# A minibinder against a Paenibacillus AraC family regulator

The target is an AraC family transcriptional regulator from Paenibacillus, or possibly one domain of it.

Target sequence: MSHDGRRGHDSEAEARGVIEFRSEQELQAHLPCKVYRLDQSIGNIWDHTHDYIQIWYVLKGEFKHTINHHSYHMVKGNLFIIPPFAVHRVEMVAGQEVEIIGCEFLPHFVLDPAERDGERGVDFSYLEQFLMDEKQSTPKVALTGDTDIQVGRLLQEMLEEYQHTRRYYELVLKADLLRLLAIIIREYTKPADKTSEEDDRVEKYRDVITSVTEYIHLHYAEELRLERLCREFSLSKTYFCYLFKRFTGKTFNDYLIDLRVRKAVDCLLESDMSITEICFGVGFNDLAYFSRIFKRHTGLSPSQYKKKAPGRLE

Starting minibinder, 68 residues: MKNKKYLELTPEEKKELLELQKKFVKENVDKYDEEDLFYKFMDYLKDYGSRSENSSKVFNQTYKELKK

A model of the two together, with the target as the first chain:
Amino acid sequence: MSHDGRRGHDSEAEARGVIEFRSEQELQAHLPCKVYRLDQSIGNIWDHTHDYIQIWYVLKGEFKHTINHHSYHMVKGNLFIIPPFAVHRVEMVAGQEVEIIGCEFLPHFVLDPAERDGERGVDFSYLEQFLMDEKQSTPKVALTGDTDIQVGRLLQEMLEEYQHTRRYYELVLKADLLRLLAIIIREYTKPADKTSEEDDRVEKYRDVITSVTEYIHLHYAEELRLERLCREFSLSKTYFCYLFKRFTGKTFNDYLIDLRVRKAVDCLLESDMSITEICFGVGFNDLAYFSRIFKRHTGLSPSQYKKKAPGRLE
Amino acid sequence: MKNKKYLELTPEEKKELLELQKKFVKENVDKYDEEDLFYKFMDYLKDYGSRSENSSKVFNQTYKELKK
Repeated sequence: MSHDGRRGHDSEAEARGVIEFRSEQELQAHLPCKVYRLDQSIGNIWDHTHDYIQIWYVLKGEFKHTINHHSYHMVKGNLFIIPPFAVHRVEMVAGQEVEIIGCEFLPHFVLDPAERDGERGVDFSYLEQFLMDEKQSTPKVALTGDTDIQVGRLLQEMLEEYQHTRRYYELVLKADLLRLLAIIIREYTKPADKTSEEDDRVEKYRDVITSVTEYIHLHYAEELRLERLCREFSLSKTYFCYLFKRFTGKTFNDYLIDLRVRKAVDCLLESDMSITEICFGVGFNDLAYFSRIFKRHTGLSPSQYKKKAPGRLE
Repeated sequence: MKNKKYLELTPEEKKELLELQKKFVKENVDKYDEEDLFYKFMDYLKDYGSRSENSSKVFNQTYKELKK
């Protein structure tokens, strides 16, 4: 964004029609959180971004919310989460009465650095990954039943607390927001049904798994554990493994091994690196294991493959 | 109100900002379509340092009033 489509006239965010709202203008320094109610009078808000997290909950009506080029139809009971710096827009439907409760906050309001290591019970690393993913693939949560009622009441209580500023209201707001986030995470990670409804539900995670594979392609040569990926992408281990195999056709371990072998082939064909250098350079840590896996995948040992490479034999 | 945070504006400064915003929209409403005017409006307010989410509400309310 913004600032006007080319780097020649304004700074970064000026890239044609993307407006940046800043926490310095929107949030008080001592309380990096605000809660508010909006109606249809806010009108359209064209492409914009902000450096804080935004949660909107729809009490009434409908409108269109677009994030990362994907449009979502918002109706009563829907909750929408916008991570920092995600470009989005809001388009009101003519003649619709709309009511929304919004909550905006900086991550440090709810994230405790002492809790990042997971040593104090709740794994805030997962919450941080959930909140900070600029490529959020599933920003919309459709609440139903008792959960919808619970969230609606909680947000109304947060709004009252923010407006009346009673003694300890900052602490109450923080507690309420943490509770809200826990409820949202539970809904986001619910197991899908096994029907066509399950297919629709998991399809929203396709962009997430695409991002996971991109991350693997950047980090394949490092020690890349499943726990790191689950933390980075804010998914439970069980759900990650399910989604990953569903969208890639392979387990994480098989995917990583296949990628490393393909990169080793590239190195054998395109460089003068020794087999030992290639083995460790693509992320294996045992030469004998590497040779066995390579042969399993290509039909030839690394030495045999190097010897028979097209440009090297004749 | 130049280079002040919106939250730090006095009620009088907020009133002055409101009138400045309405004037800009009124003077330009016939020159641009809604989306283009919105981006020009927000760019105009960048020089004041007081651009905020409230500015979006003011724009849309003013624009709707003028296009009745």

All structures here are computed, and each change in binding is a prediction drawn from the modelled interface, with nothing measured.

The site lies in the target's N-terminal portion and mixes nonpolar and charged side chains. At the start, the binder's second helix lies against target Ile19, Phe21, Ile45 and Trp46. Its third helix reaches target Lys34, Ile42 and Gly43, and its N-terminal loop meets target Glu24, Leu27 and Gln28.

## Round 1: K46H

Following K46H, the complex shows essentially unchanged predicted binding. Binder Lys46, in the second helix, forms a salt bridge with target Glu14, whereas histidine rests against target Arg7. The ion pair appears dispensable, or else new contacts compensate for it. Lysine stays.

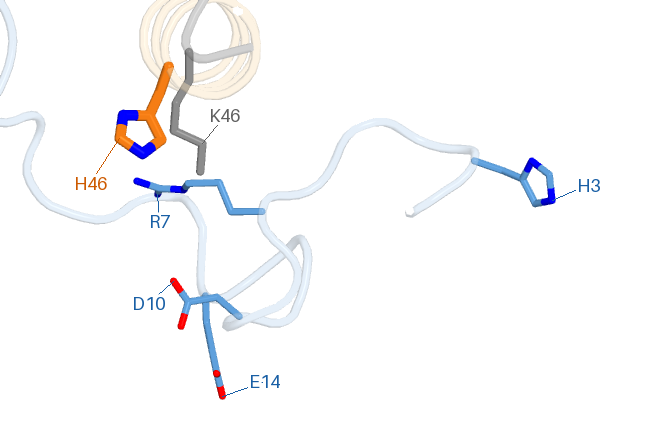
K46H near target Arg7 and Glu14, with the old side chain in gray, the new one in orange and target residues in blue. These views use one predicted model apiece and draw its polar contacts as dashes; some don't hold up in repeat predictions, and the text doesn't count them.

## Round 2: L7I

After L7I, the predicted affinity is about the same. In the binder's N-terminal loop, both isomers touch target Leu27 and Gln28, and isoleucine also reaches Gln25. This surface seems indifferent to where the side chain branches, and leucine is kept.

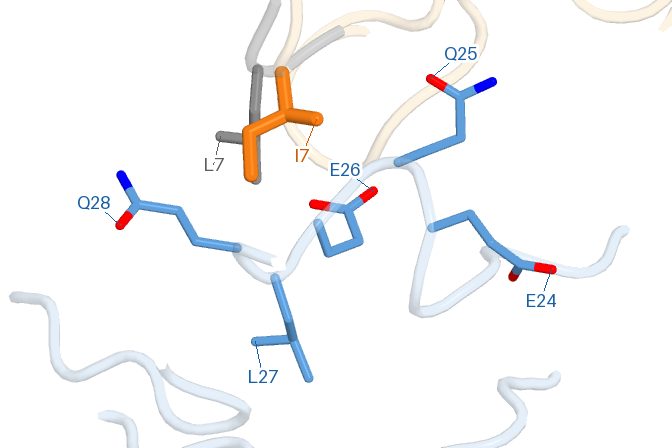
L7I beside target Gln25, Leu27 and Gln28.

## Round 3: E35D

Predicted affinity following E35D decreases relative to the best design so far. Binder Glu35, in the second helix, lies against target Trp46 and pairs with target Arg89. Aspartate preserves the Trp46 contact but loses the salt bridge, probably because it is one methylene shorter. Glutamate remains.

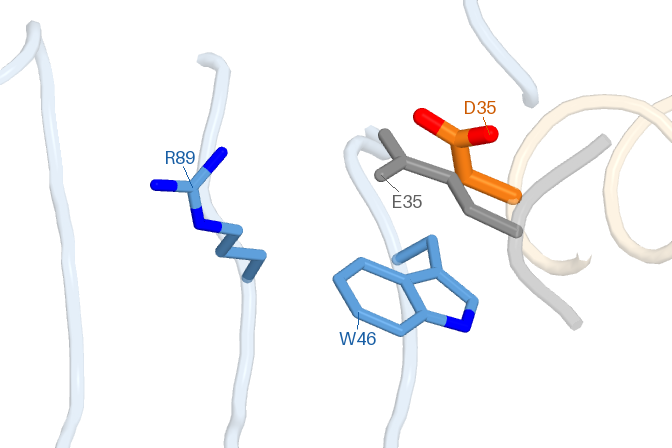
E35D with target Trp46 and Arg89.

## Round 4: F38R

Introduced into this binder, F38R is a major setback for predicted binding. Binder Phe38, in the second helix, sits against target Ile19, Ile45 and Trp46. The arginine variant cannot be placed reliably on the target, so its contacts are unknown. A charged group is presumably costly to bury in this nonpolar patch, and the substitution is dropped.

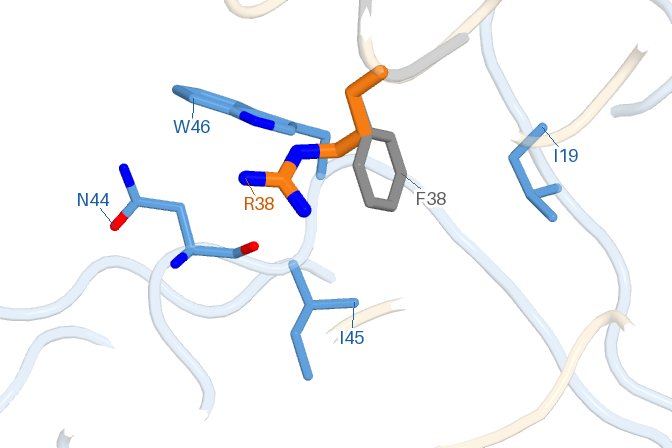
F38R laid onto the earlier design's pose, among target Ile19, Ile45 and Trp46.

## Round 5: S50H

Variant S50H shows no appreciable change in computed affinity. Position 50 lies in the loop between the binder's second and third helices, where neither serine nor histidine makes a persistent contact with the target. Serine stays.

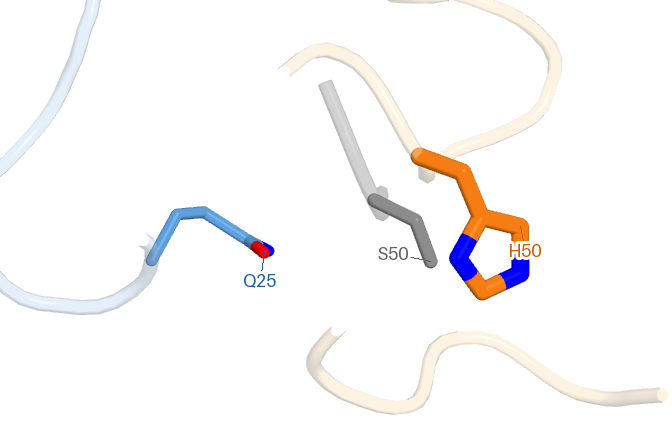
S50H near target Gln25.

## Round 6: Q61L

Following Q61L, the complex shows improved predicted binding. Binder Gln61, in the third helix, only grazes target Ser41, while leucine settles against it. Elsewhere, binder Lys57 gains contact with target Ile42, and binder Glu35 hydrogen-bonds to target Trp46. Leucine favors helices and sheds water more easily than an amide, which may help seat this segment. This becomes the best design so far.

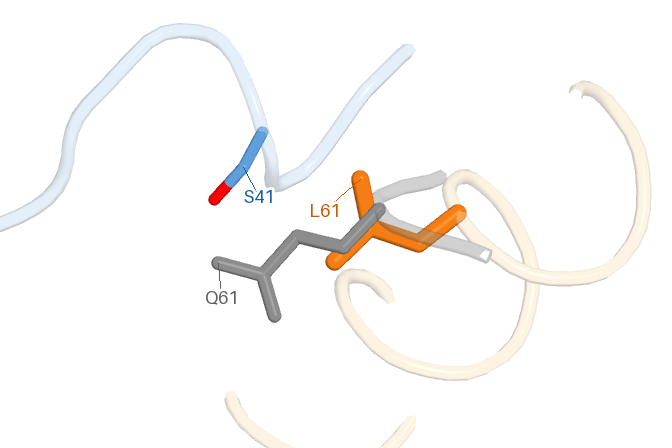
Q61L beside target Ser41.

## Round 7: E34Q

After E34Q, the expected affinity is much the same. Binder Glu34, in the second helix, touches target Trp46, as does the similarly shaped glutamine. The negative charge therefore seems to contribute little. Glutamate is retained.

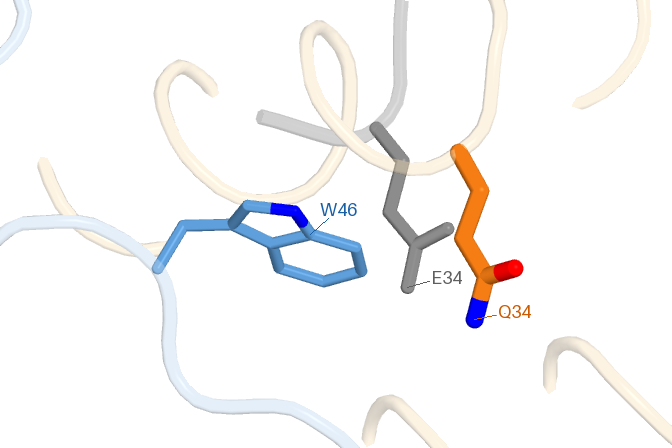
E34Q against target Trp46.

## Round 8: E35D

Predicted affinity following E35D, now in the Leu61 background, decreases sharply. Here binder Glu35 forms salt bridges with target Arg16 and Arg89, and both touches and hydrogen-bonds to target Trp46. Aspartate keeps the Arg16 pairing and the Trp46 packing but loses the rest. Arg89 is lost in both aspartate variants, suggesting that reach matters as well as charge. Glutamate again stays.

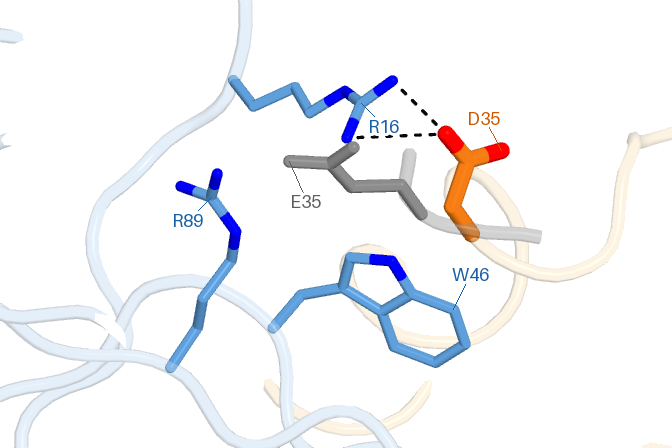
E35D among target Arg16, Trp46 and Arg89.

## Round 9: E53L

Introduced into this binder, E53L is roughly neutral for predicted binding. Binder Glu53, in the third helix, pairs with target Lys34 and touches Leu38, but sits near the like charge of target Glu26. Leucine gives up both the attraction and the repulsion and lies against target Tyr36 and Leu38. Binder Ser52 also loses its hydrogen bond to target Glu26. The gains and losses may cancel, and the substitution is not carried forward.

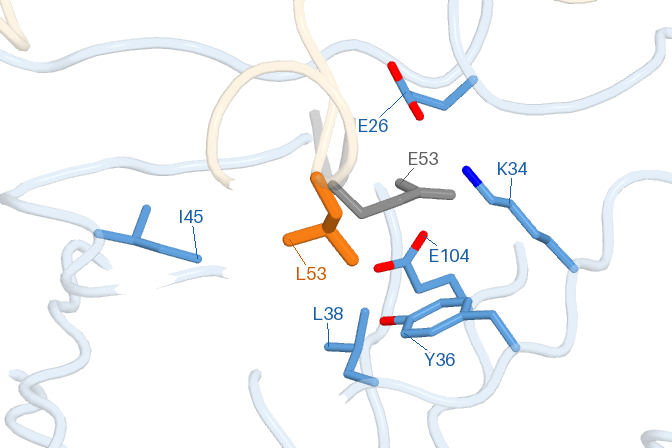
E53L near target Glu26, Lys34, Tyr36 and Leu38.

## Round 10: K57N

Variant K57N shows a large loss in computed affinity. Binder Lys57, in the third helix, lies against target Ser41 and Ile42, whereas asparagine only brushes Ile42. Lysine's long hydrocarbon stem probably supplies packing that a short amide cannot. Distant contacts also change, including loss of the hydrogen bond from binder Glu35 to target Trp46, so the cost may not be wholly local. Lysine is kept.

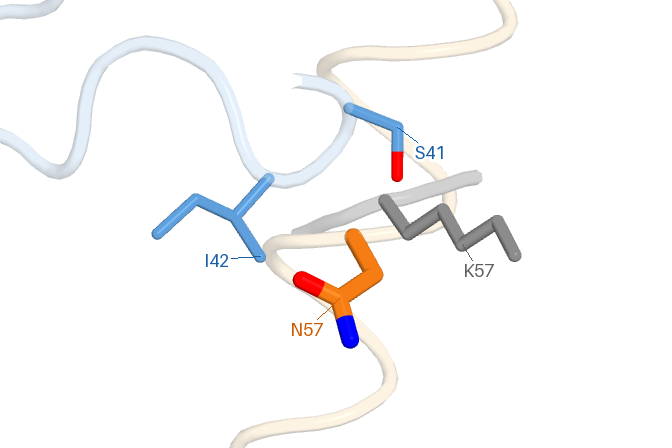
K57N beside target Ser41 and Ile42.

## Round 11: S50Y

Following S50Y, the complex shows little change in predicted binding. Binder Ser50 skims target Gln25 and Glu26, and tyrosine merely skims Gln25. As with histidine, a ring in this loop appears to find no surface to settle on. Serine remains.

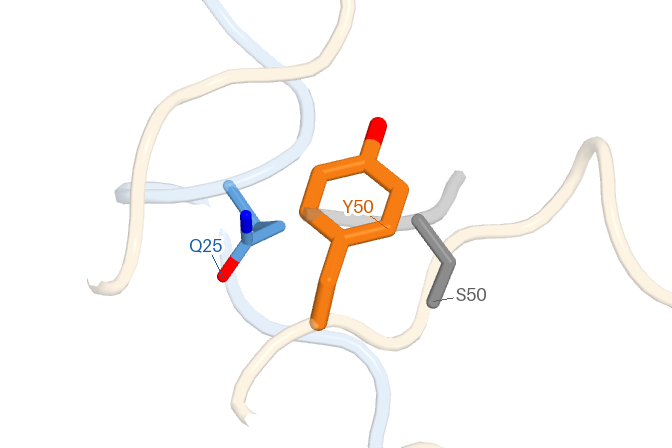
S50Y near target Gln25, with the old binder laid onto the new pose.

## Round 12: L7M

After L7M, the predicted affinity is about the same. Binder Leu7 now touches only target Gln28, and the more flexible methionine does likewise. Three nonpolar side chains of similar size thus seem interchangeable here, and leucine stays.

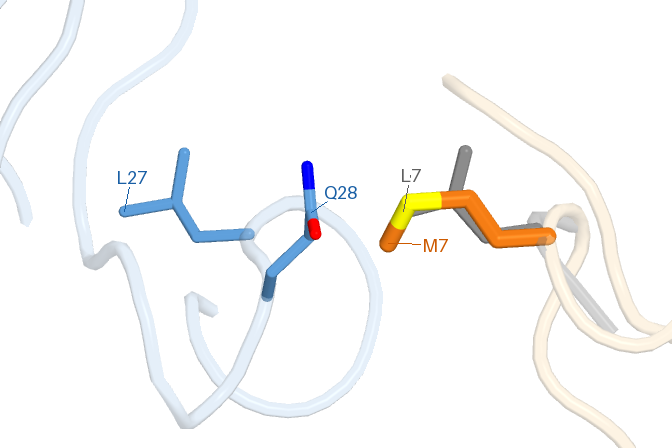
L7M beside target Leu27 and Gln28.

## Round 13: K40V

Predicted affinity following K40V decreases relative to the best design so far. Binder Lys40, in the second helix, has only marginal contact with target Glu12 and Ala15, and valine has none that persists. These contacts hardly explain the result. Valine's poorer fit to a helix, or the loss of a positive charge near an acidic stretch of the target, may contribute. Lysine is retained.

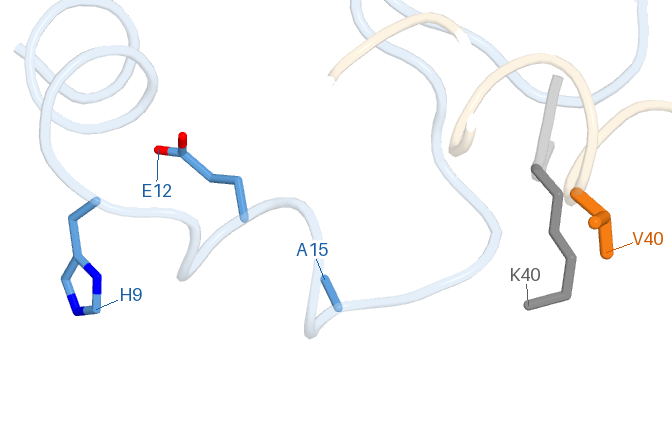
K40V near target Glu12 and Ala15.

## Round 14: L61K

Introduced into this binder, L61K is a setback for predicted binding. Binder Leu61 rests on target Ser41, but lysine makes no lasting target contact. Both lysine and the original glutamine fare worse than leucine, suggesting that a polar tip prefers solvent to this surface. Leucine stays.

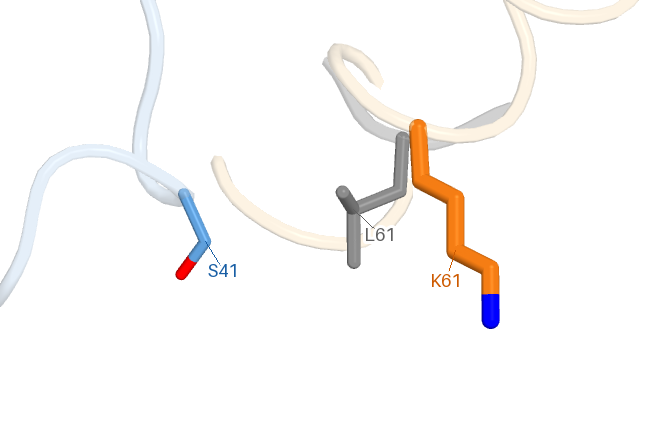
L61K beside target Ser41.

## Round 15: F38W

Variant F38W shows a gain in computed affinity. At binder position 38, tryptophan meets the same target residues as phenylalanine: Ile19, Ile45 and Trp46. Its larger ring plausibly covers more of the nonpolar patch where arginine is so poorly tolerated.

The pose also shifts. The binder's N-terminal loop gains contacts with target Gln25 and Glu26, while binder Glu35 loses its hydrogen bond to target Trp46. The benefit may therefore extend beyond the ring itself. Trp38 joins Leu61 in the best design so far.

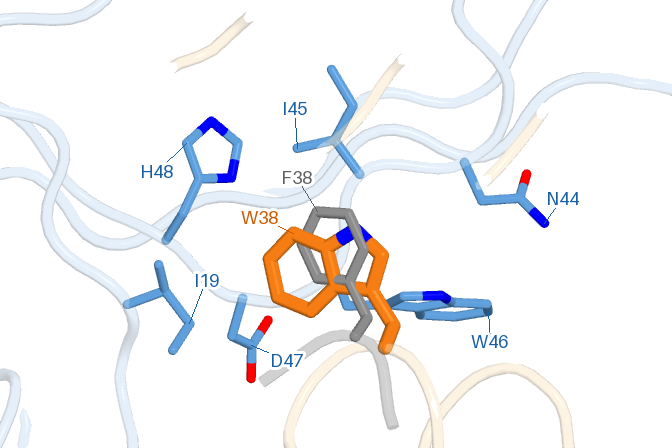
F38W among target Ile19, Ile45 and Trp46.

## Round 16: E53L

Following E53L, now in the Trp38 background, the complex shows improved predicted binding. In the shifted pose, binder Glu53 pairs with target Lys34, hydrogen-bonds to target Tyr52 and contacts target Phe21 and Glu26. It also lies close to two like charges, target Glu26 and Glu104. Leucine instead nestles against target Tyr36 and Trp56.

The same substitution is neutral in round 9. The likely difference is that it now relieves an additional repulsion and finds a second aromatic partner, enough to outweigh the lost polar bonds. Leu53 is carried forward.

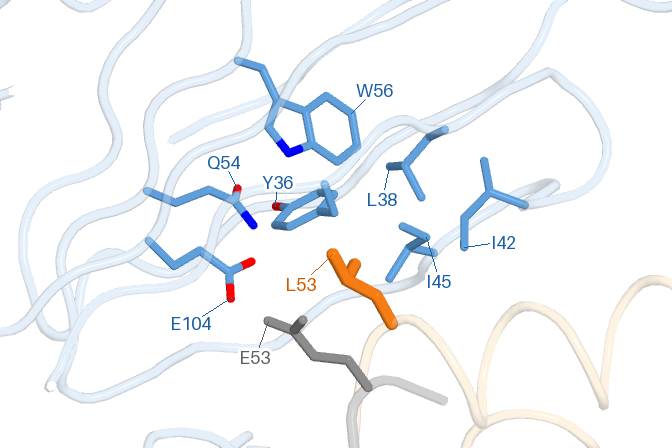
E53L near target Tyr36, Trp56 and Glu104.

## Round 17: R51Q

After R51Q, the expected affinity is essentially the same. Binder Arg51, in the loop before the third helix, touches target Ile19 and Phe21 and hydrogen-bonds to the backbone of target Glu20. Glutamine keeps only the Phe21 contact, so the others appear to add little. Arginine stays.

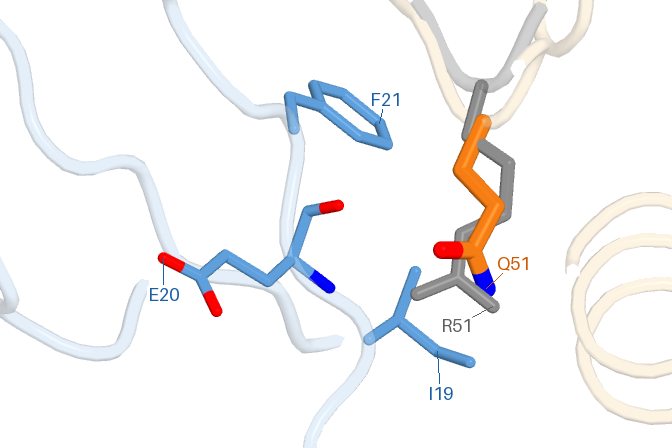
R51Q beside target Ile19, Glu20 and Phe21.

## The resulting design

The best design overall carries F38W+E53L+Q61L. It is predicted to bind far better than the starting minibinder, and its interface is modelled with confidence.

Final sequence: MKNKKYLELTPEEKKELLELQKKFVKENVDKYDEEDLWYKFMDYLKDYGSRSLNSSKVFNLTYKELKK

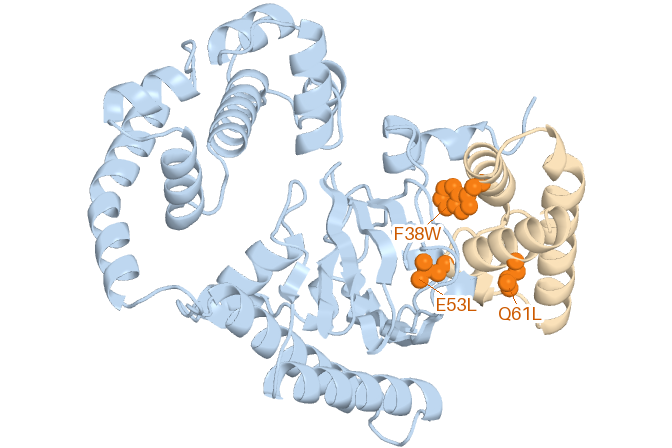
The final complex, with the target in pale blue, the binder in pale orange and the side chains that differ from the start as orange spheres.

## What this target wants from a binder

The predictions favor a large aromatic side chain at binder position 38, against target Ile19, Ile45 and Trp46, with tryptophan the best of those tried. Binder Tyr39 and Met42 share the Ile19 surface, though neither is varied here. Alongside them, position 35 calls for glutamate, long enough to reach target Arg89.

On the binder's third helix, the predictions favor lysine at 57, lying along target Ser41 and Ile42, and leucine at 53, against target Tyr36 and Trp56. The advantage of Leu53 appears only with Trp38 present, so a neutral substitution can merit another try after a pose shifts. Leucine is also preferred at 61, although its Ser41 contact is not among those evident in the final model.

Binder positions 7, 34, 46, 50 and 51 tolerate the replacements tried. The predictions argue against arginine at 38, shortening to aspartate at 35 or asparagine at 57, polar side chains at 61, and valine at 40. In the final pose, they also disfavor an acid at binder position 53, close to target Glu26 and Glu104.